Scientist: The target is the RelE/StbE family addiction module toxin from Parabacteroides.
Target sequence: MEIVWSSFATEGLFSILEYVETDFGSRVSQRVYTDIMGYIETLTKFPNLGIHDDIFSTETLEVRYLLCKQNIIYYLIYKETIYLLSIANSNQSSDRIRKVIADYLRLYK
Starting binder sequence: FEEEEEEEINNNNKVMKLFGELMKLAGSDPEAEKLVSFAAKQFRKLVSSSSSSSSSSLSKKYKKFMKRIEKKIKKLLKKKKQ

The two are predicted to dock like this:
């Protein structure tokens, strides 16, 4: 199963890595990267591993999320492809995350 | 069908592939570790600024940076094999 990175998910990952490097150093940041990418690789084998998200799901598109320590990975599955919608620290504004997911879901109605 | 958004998605996947190759080198090469931090900051800026501009100049900056990073990775791989 293939992975597609949205711009928000991609920017979110780099934001996390920069934040972690600043506060905890490069070694910890590299470990966080490996942890997040490991969860994403697991999704290619077990795409329904994440938790159903009632807020963003529609009758035609199911949004799921994974918790990787303090980080939340939002994704959906469409035509055997996993679309990463957002990767964010739990302290990030939920309104911005909602807008990103809503904009992305509009493309796949 | 949105070709511009499909191109942006393809660029993001290329970024993640290239950054992954760089991360594999970082554990054993101090030059690669410096490049990881620099590349992460630059990729973040490039990805986040694409939402405010659909201009070809942003795409050109993106391609130029990707080529620069690819060249540095190739040099590091040759250096490691020697």
């Amino acid at each position: 199963m293939e992975i597609v990175w949205s711009s928000f998910a991609t920017e979110g990952l780099f934001s996390i890595l920069e934040y972690v490097e600043t506060d905890f150093g490069s070694r910890v940041s590299q470990r966080v990267y490996t942890d997040i990418m490991g969860y994403i690789e697991t999704l290619t084998k077990f795409p329904n591993l994440g938790i159903h998200d009632d807020i963003f799901s529609t009758e035609t598109l199911e949004v799921r999320y994974l918790l990787c320590k303090q980080n939340i990975i939002y994704y959906l599955i469409y035509k055997e492809t996993i679309y990463l919608l957002s990767i964010a620290n739990s302290n990030q504004s939920s309104d911005r995350i909602r807008k990103v997911i809503a904009d992305y879901l509009r493309l796949y109605k | 069908f949105e070709e511009e958004e499909e191109e942006e998605i393809n660029n993001n996947n290329k970024v993640m592939k290239l950054f992954g190759e760089l991360m594999k080198l970082a554990g054993s090469d101090p030059e690669a570790e410096k490049l990881v931090s620099f590349a992460a900051k630059q990729f973040r800026k490039l990805v986040s600024s694409s939402s405010s501009s659909s201009s070809s100049s942003l795409s050109k900056k993106y391609k130029k940076f990707m080529k620069r990073i690819e060249k540095k990775i190739k040099k590091l791989l040759k250096k490691k094999k020697q």

Colleague: Both the structures and the verdicts on binding here are computed, taken from predicted complexes and how favorable their interfaces look, not measured.

Scientist: The first design has four mutations in the binder: F to Q at position 19, V to F at position 36, K to R at position 41 and S to K at position 52. How does it fare?

Colleague: Predicted binding is improved, so all four become part of the working design. On helix 1, F19 rests on target F14, L17 and Y33; Q19 keeps F14 and Y33. On helix 2, V36 has no lasting contact, while F36 lies against target Q30 and Y33. K41 already touches target E18, and R41 adds salt bridges to E18 and E21. Position 52, in a loop, stays clear of the target either way. The new aromatic contact at 36 probably helps, though the four changes can't be separated.

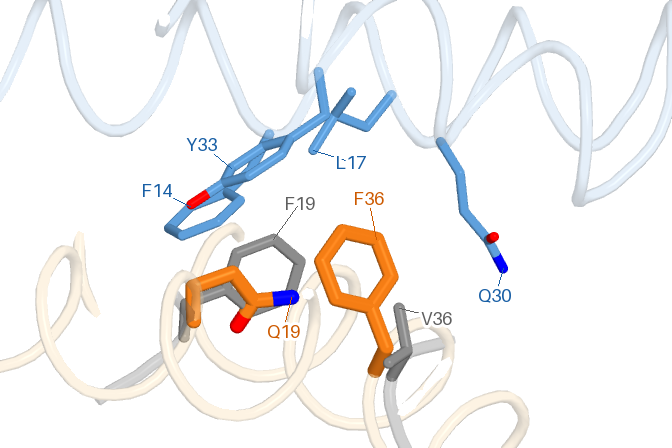
Close-up of F to Q at position 19 and V to F at position 36, with the old side chains gray, the new ones orange, and target residues F14, L17, Q30 and Y33 blue. The close-ups each come from a single predicted structure, whose polar contacts are dashed; the description keeps to bonds found in a majority of the models.

Scientist: Next come E to S at position 2 and E to L at position 5, near the binder's start.

Colleague: That is another predicted gain, and both mutations are kept. E5, on helix 1, only grazes target L107. L5 presses against D103, Y104 and L107 of the target. S2, in the loop before the helix, makes no more than a light touch on L107. A likely reason is that a nonpolar side chain suits L107 and the ring of Y104 better than a charged one.

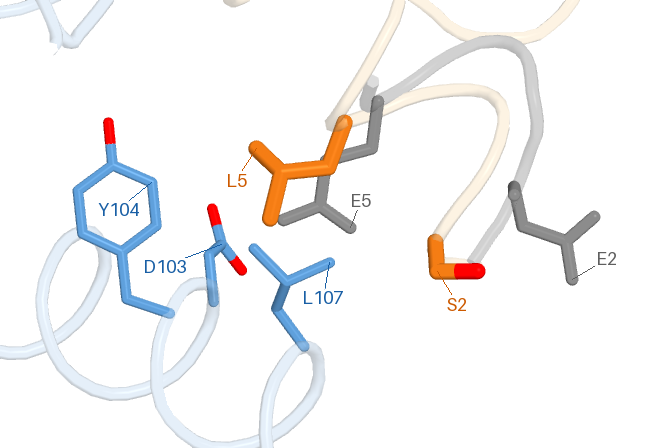
Close-up of E to S at position 2 and E to L at position 5, with target residues D103, Y104 and L107.

Scientist: What if position 5 goes from L to I, alongside F to K at position 1, S to Q at position 37 and R to W at position 41?

Colleague: Predicted binding is reduced, and the working design stays as it was. I5 touches the same three target residues as L5, and position 1 has little contact before or after. The clearer changes are on helix 2. Q37 still touches target E21 but loses the hydrogen bond S37 makes to it, and W41 rests on E18 without either of R41's salt bridges. Giving up a positive charge beside two acidic residues may well be costly, but the design doesn't single out that mutation.

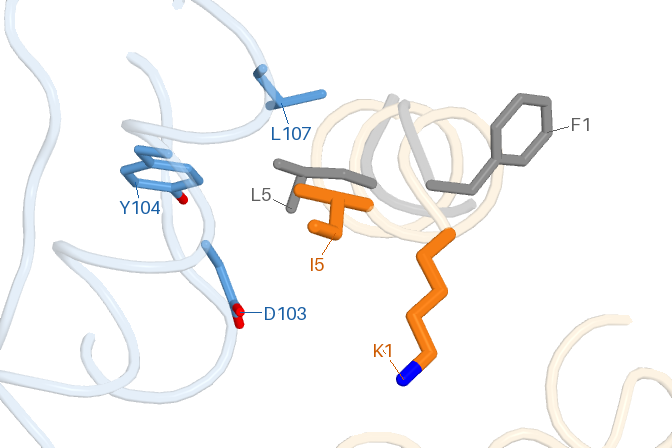
Close-up of L to I at position 5 and F to K at position 1, with target residues D103, Y104 and L107.

Scientist: Position 44 also carries an arginine. Suppose it goes from R to L, together with N to Q at position 13.

Colleague: Predicted binding is essentially unchanged, so the working design isn't replaced. Q13, on helix 1, keeps the hydrogen bonds that N13's side chain makes to the target backbone at I3 and W5. On helix 2, R44 touches F14 and S15 and forms a salt bridge with E18; L44 touches all three but has no charge to pair. Leucine's nonpolar contact perhaps makes up for the lost salt bridge.

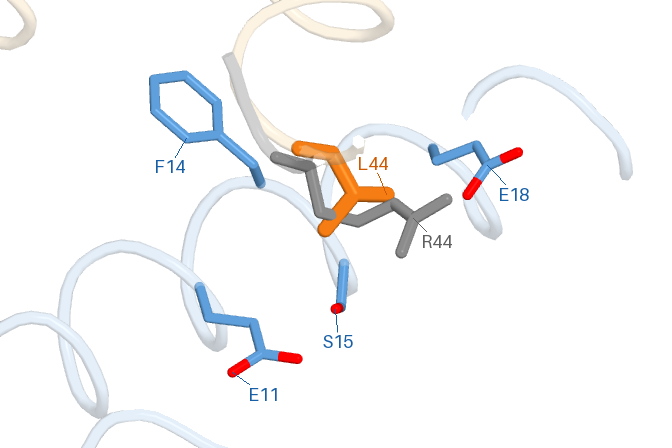
Close-up of R to L at position 44, with target residues E11, F14, S15 and E18.

Scientist: Now M to L at position 23 on helix 1 and V to H at position 47 on helix 2.

Colleague: This brings a large predicted loss, and neither mutation is kept. The contacts hardly show why. L23 still meets target Q30 and Y33, as M23 does, and H47 still meets S7, T10 and E11, as V47 does. Elsewhere, R41 loses its salt bridge with E18, which seems too little to account for the drop. Polar histidine may simply suit position 47 less well than valine, but that is a guess.

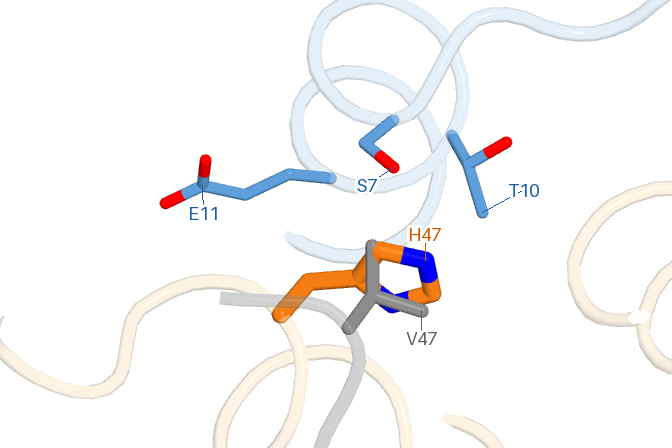
Close-up of V to H at position 47, with target residues S7, T10 and E11.

Scientist: Back to position 5, this time L to F, with N to E at position 13.

Colleague: Predicted binding is reduced, and the working design stands. F5 keeps Y104 and L107 of the target but lets go of D103. E13 loses both hydrogen bonds that N13 makes to the backbone of I3 and W5. The neutral amide that N and Q share probably suits that spot better than a negative charge, though the phenylalanine could be at fault too.

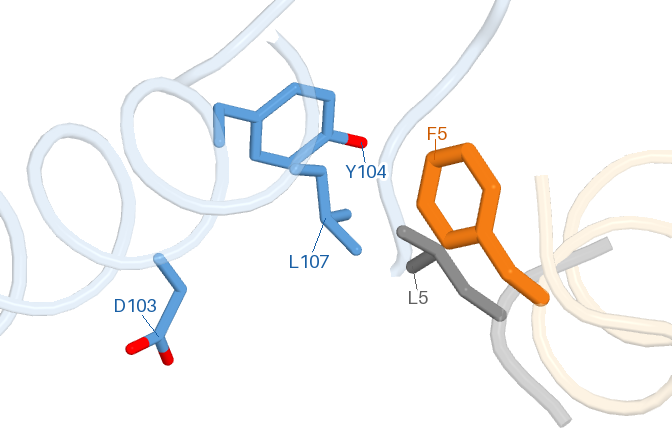
Close-up of L to F at position 5, with target residues D103, Y104 and L107.

Scientist: Then Q to Y at position 19 and F to D at position 36.

Colleague: The predicted loss is large, and both mutations are dropped. Y19 actually gains a contact, reaching L17 as well as F14 and Y33. D36 goes the other way: F36 covers target Q30 and Y33, while the aspartate has only a slight touch on Q30. Nearby hydrogen bonds to Y33 and Q30 also vanish. A small, charged side chain is likely a poor substitute for an aromatic ring here.

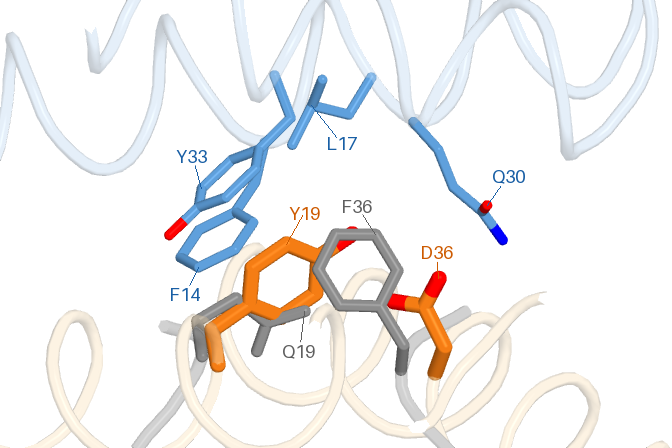
Close-up of Q to Y at position 19 and F to D at position 36, with target residues F14, L17, Q30 and Y33.

Scientist: Does a nonpolar replacement do better? Take F to V at position 36, with M to I at position 16.

Colleague: Predicted binding falls sharply again, so the working design keeps F36 and M16. V36 makes no lasting contact with the target. On helix 1, I16 holds on to W5, F14 and M37, swaps L13 for T10, and gains a hydrogen bond from its own backbone to Y33. Valine is probably too small to replace phenylalanine's contacts, but the isoleucine could also contribute to the loss.

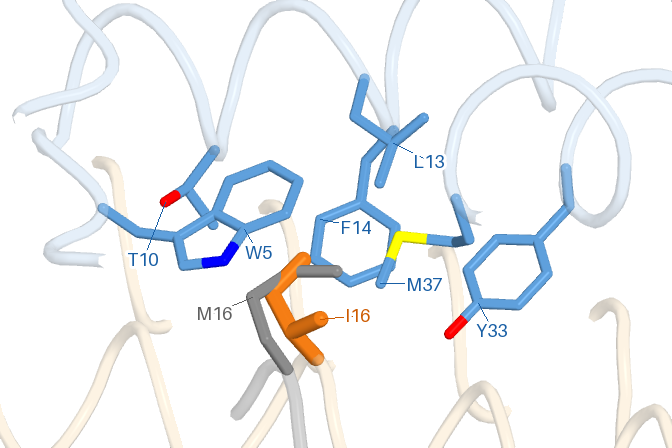
Close-up of M to I at position 16, with target residues W5, T10, L13, F14, Y33 and M37.

Scientist: And methionine at 36? This design has F to M there, plus F to Y at position 1, N to D at position 12 and N to S at position 13.

Colleague: Another large predicted loss, and nothing is carried forward. The prediction doesn't settle on a trustworthy arrangement, so the new contacts can't be read. At stake in the working design are N12's hydrogen bonds to S7 and the backbone of W5, N13's to the backbone of I3 and W5, and F36's contacts with Q30 and Y33. Altering so much polar and aromatic contact at once may be what unsettles the complex; no single mutation can be blamed.

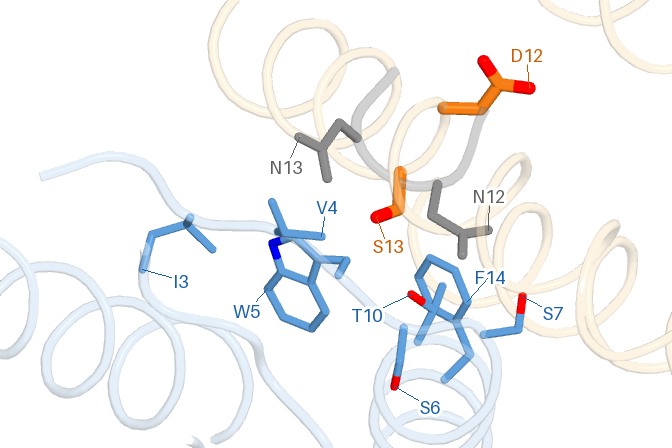
Close-up of N to D at position 12 and N to S at position 13, laid onto the earlier design's pose, with target residues I3, V4, W5, S6, S7, T10 and F14.

Scientist: What about restoring the starting residues at two positions, L to E at 5 and F to V at 36?

Colleague: Predicted binding is much reduced, and the working design remains. Once more there is no dependable pose, so only the old contacts can be discussed: L5 against target D103, Y104 and L107, and F36 against Q30 and Y33. A glutamate at 5 would bring negative charge near D103, which is probably unfavorable. Still, the two reversals come together, and their effects can't be divided.

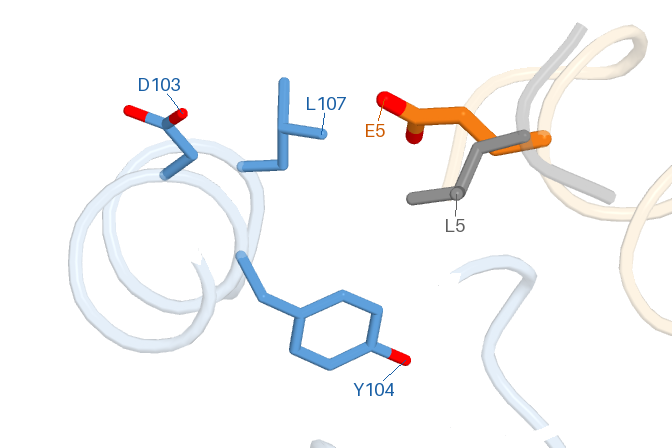
Close-up of L to E at position 5, with target residues D103, Y104 and L107.

Scientist: Here is a milder-looking pair: E to D at position 8 and A to S at position 40.

Colleague: Predicted binding is about level with the working design, which stays in place. On helix 1, E8 touches target S7 and hydrogen-bonds to it; D8, one carbon shorter, only just reaches S7. On helix 2, S40 touches F14 just as A40 does. The small size of both changes probably explains why so little happens.

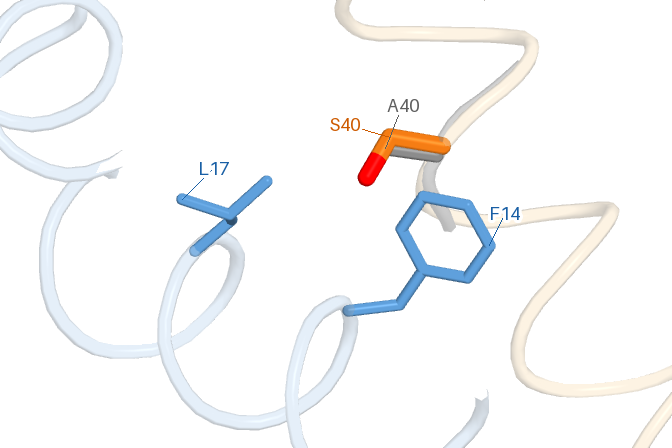
Close-up of A to S at position 40, with target residues F14 and L17.

Scientist: Now F to V at position 36 with S to Q at position 37.

Colleague: That gives a large predicted loss, so F36 and S37 stay. V36 again has no lasting contact, and Q37 touches target E21 without the hydrogen bond S37 makes. R44 picks up a salt bridge with E11 and a hydrogen bond to S15, yet these don't rescue the design. Losing the aromatic ring is the likelier cause, since valine at 36 also accompanies large losses with two other sets of partners.

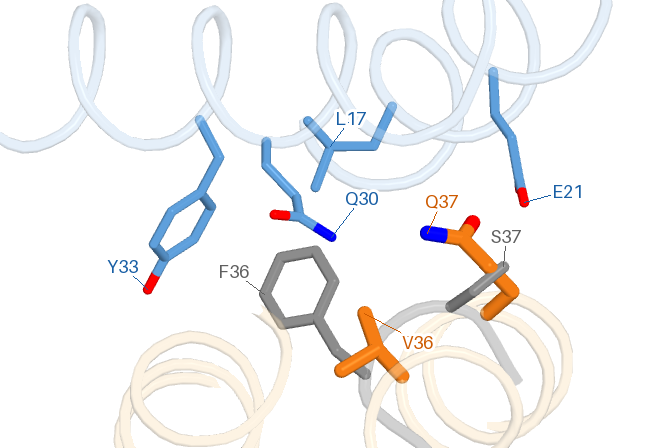
Close-up of S to Q at position 37 and F to V at position 36, with target residues L17, E21, Q30 and Y33.

Scientist: Would more aromatics help? This design has L to Y at position 5, E to Y at position 8, A to Y at position 40 and R to F at position 44.

Colleague: Predicted binding is reduced, and none of the four is kept. The binder shifts on the target. Y40 gains many contacts, with L17, S29, Q30 and Y33, and F44 meets F14, L17, E18 and E21. But Y5 leaves its old patch for a hydrogen bond to S7, Y8 loses the target, and N12 loses its hydrogen bond to the backbone of W5. The added bulk perhaps forces the shift, at the expense of contacts on helix 1.

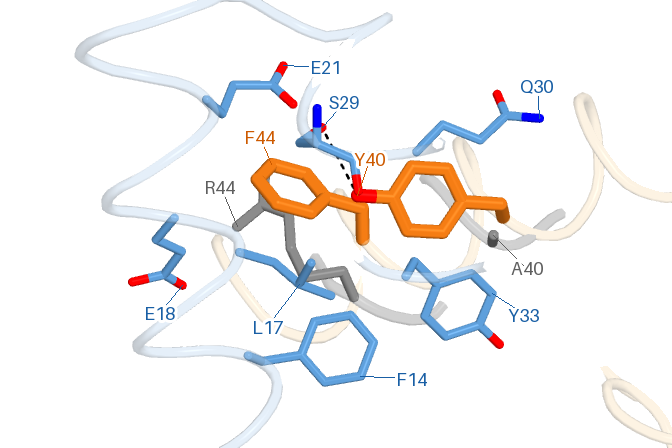
Close-up of R to F at position 44 and A to Y at position 40, with target residues F14, L17, E18, E21, S29, Q30 and Y33.

Scientist: Next, E to Y at position 6 and A to D at position 26, both on helix 1.

Colleague: The predicted loss is large, and the working design is unchanged. Neither site does much beforehand: E6 brushes target L107 and A26 brushes Q30, and both mutations end those touches. Hydrogen bonds from E33 to Q30 and from S48 to E11 also disappear. These contacts alone don't explain so big a drop.

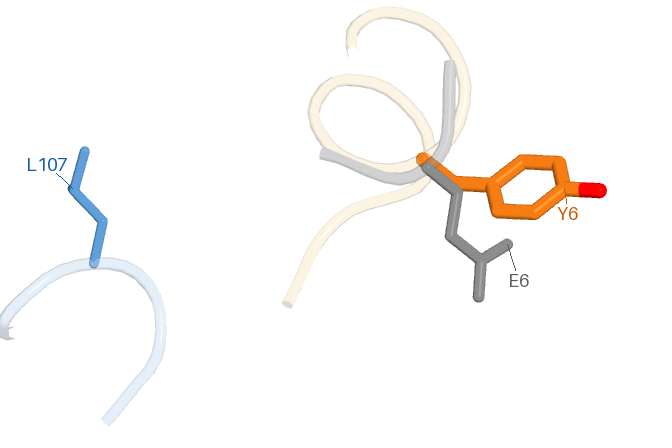
Close-up of E to Y at position 6, with target residue L107.

Scientist: Then R to M at position 41 and F to L at position 43, on helix 2.

Colleague: Predicted binding drops a long way, and both original residues stay. R41 has salt bridges with target E18 and E21; M41 has just a faint contact with E18. L43 still rests on F14, as F43 does. Losing the positive charge near two glutamates probably hurts, although the smaller, non-aromatic side chain at 43 may share the blame.

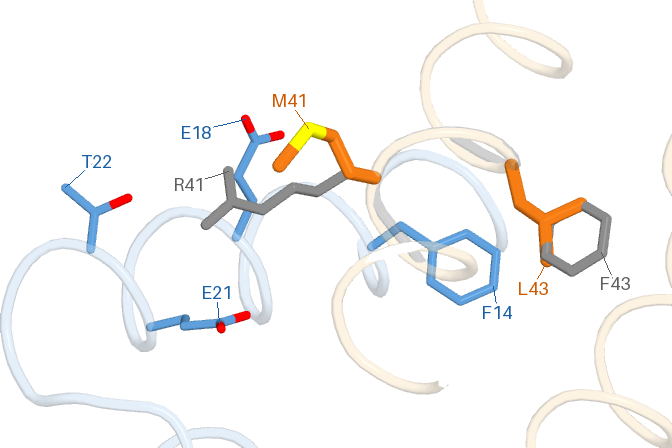
Close-up of R to M at position 41 and F to L at position 43, with target residues F14, E18, E21 and T22.

Scientist: And A to P at position 40, with F to T at position 65?

Colleague: Predicted binding is improved, and both mutations join the working design. P40, on helix 2, touches target L17 as well as the F14 that A40 already meets. Position 65, on helix 3, has no lasting contact before or after. E8 gains a hydrogen bond to Y104 and F36 reaches S29, while L5 loses D103 and N13 loses its hydrogen bond to the backbone of I3. Proline's extra nonpolar surface may help, even though proline is usually awkward within a helix.

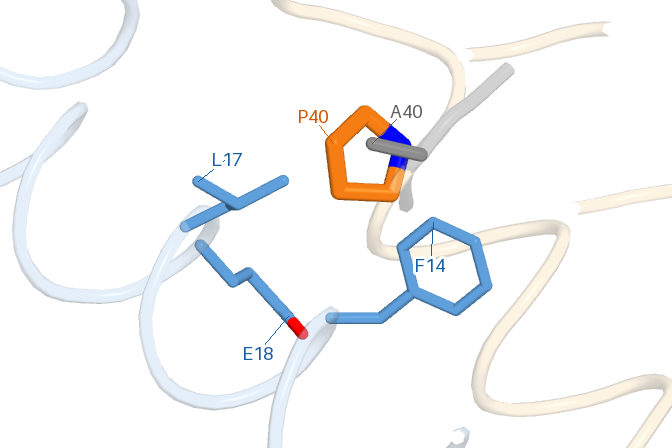
Close-up of A to P at position 40, with target residues F14, L17 and E18.

Scientist: So which design finishes best?

Colleague: This last one, with a large predicted gain over the start.
Final binder sequence: FSEELEEEINNNNKVMKLQGELMKLAGSDPEAEKLFSFAPRQFRKLVSSSSKSSSSSLSKKYKKTMKRIEKKIKKLLKKKKQ

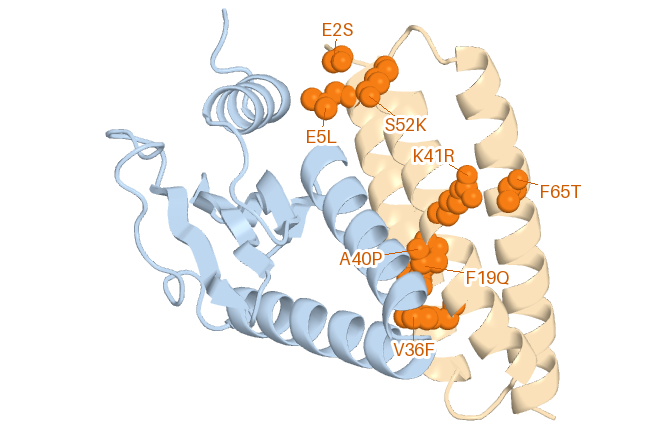
The whole final complex, with the target pale blue, the binder pale orange, and the side chains that differ from the start shown as orange spheres.

Scientist: What does this target want from a binder?

Colleague: The predictions favor two binder helices that cover the target's F14, L17 and Y33 and answer its acidic residues. Position 36 gives the most consistent signal: phenylalanine is favored, and valine, methionine and aspartate all appear in designs with large predicted losses, though always with other mutations. At position 5, leucine beside Y104 and L107 is favored; glutamate, isoleucine, phenylalanine and tyrosine all come with losses, again in company.

Scientist: And the polar and charged positions?

Colleague: Arginine at 41, facing E18 and E21, is the safer choice, since tryptophan and methionine both accompany losses. Arginine at 44 looks less essential, because leucine there leaves predicted binding unchanged. At 13, asparagine or glutamine can hold the target's backbone, while glutamate loses that hold. At 37, serine is favored over glutamine, with the same doubt about partners.

Scientist: What should a designer avoid?

Colleague: Avoid shrinking or charging position 36, putting a charge at position 5, and crowding several new aromatics in at once. Position 40 accepts serine and does well with proline, but tyrosine there comes with a shifted pose. Keeping M23 and V47 is also prudent, even though the contacts don't show why changing them together costs so much.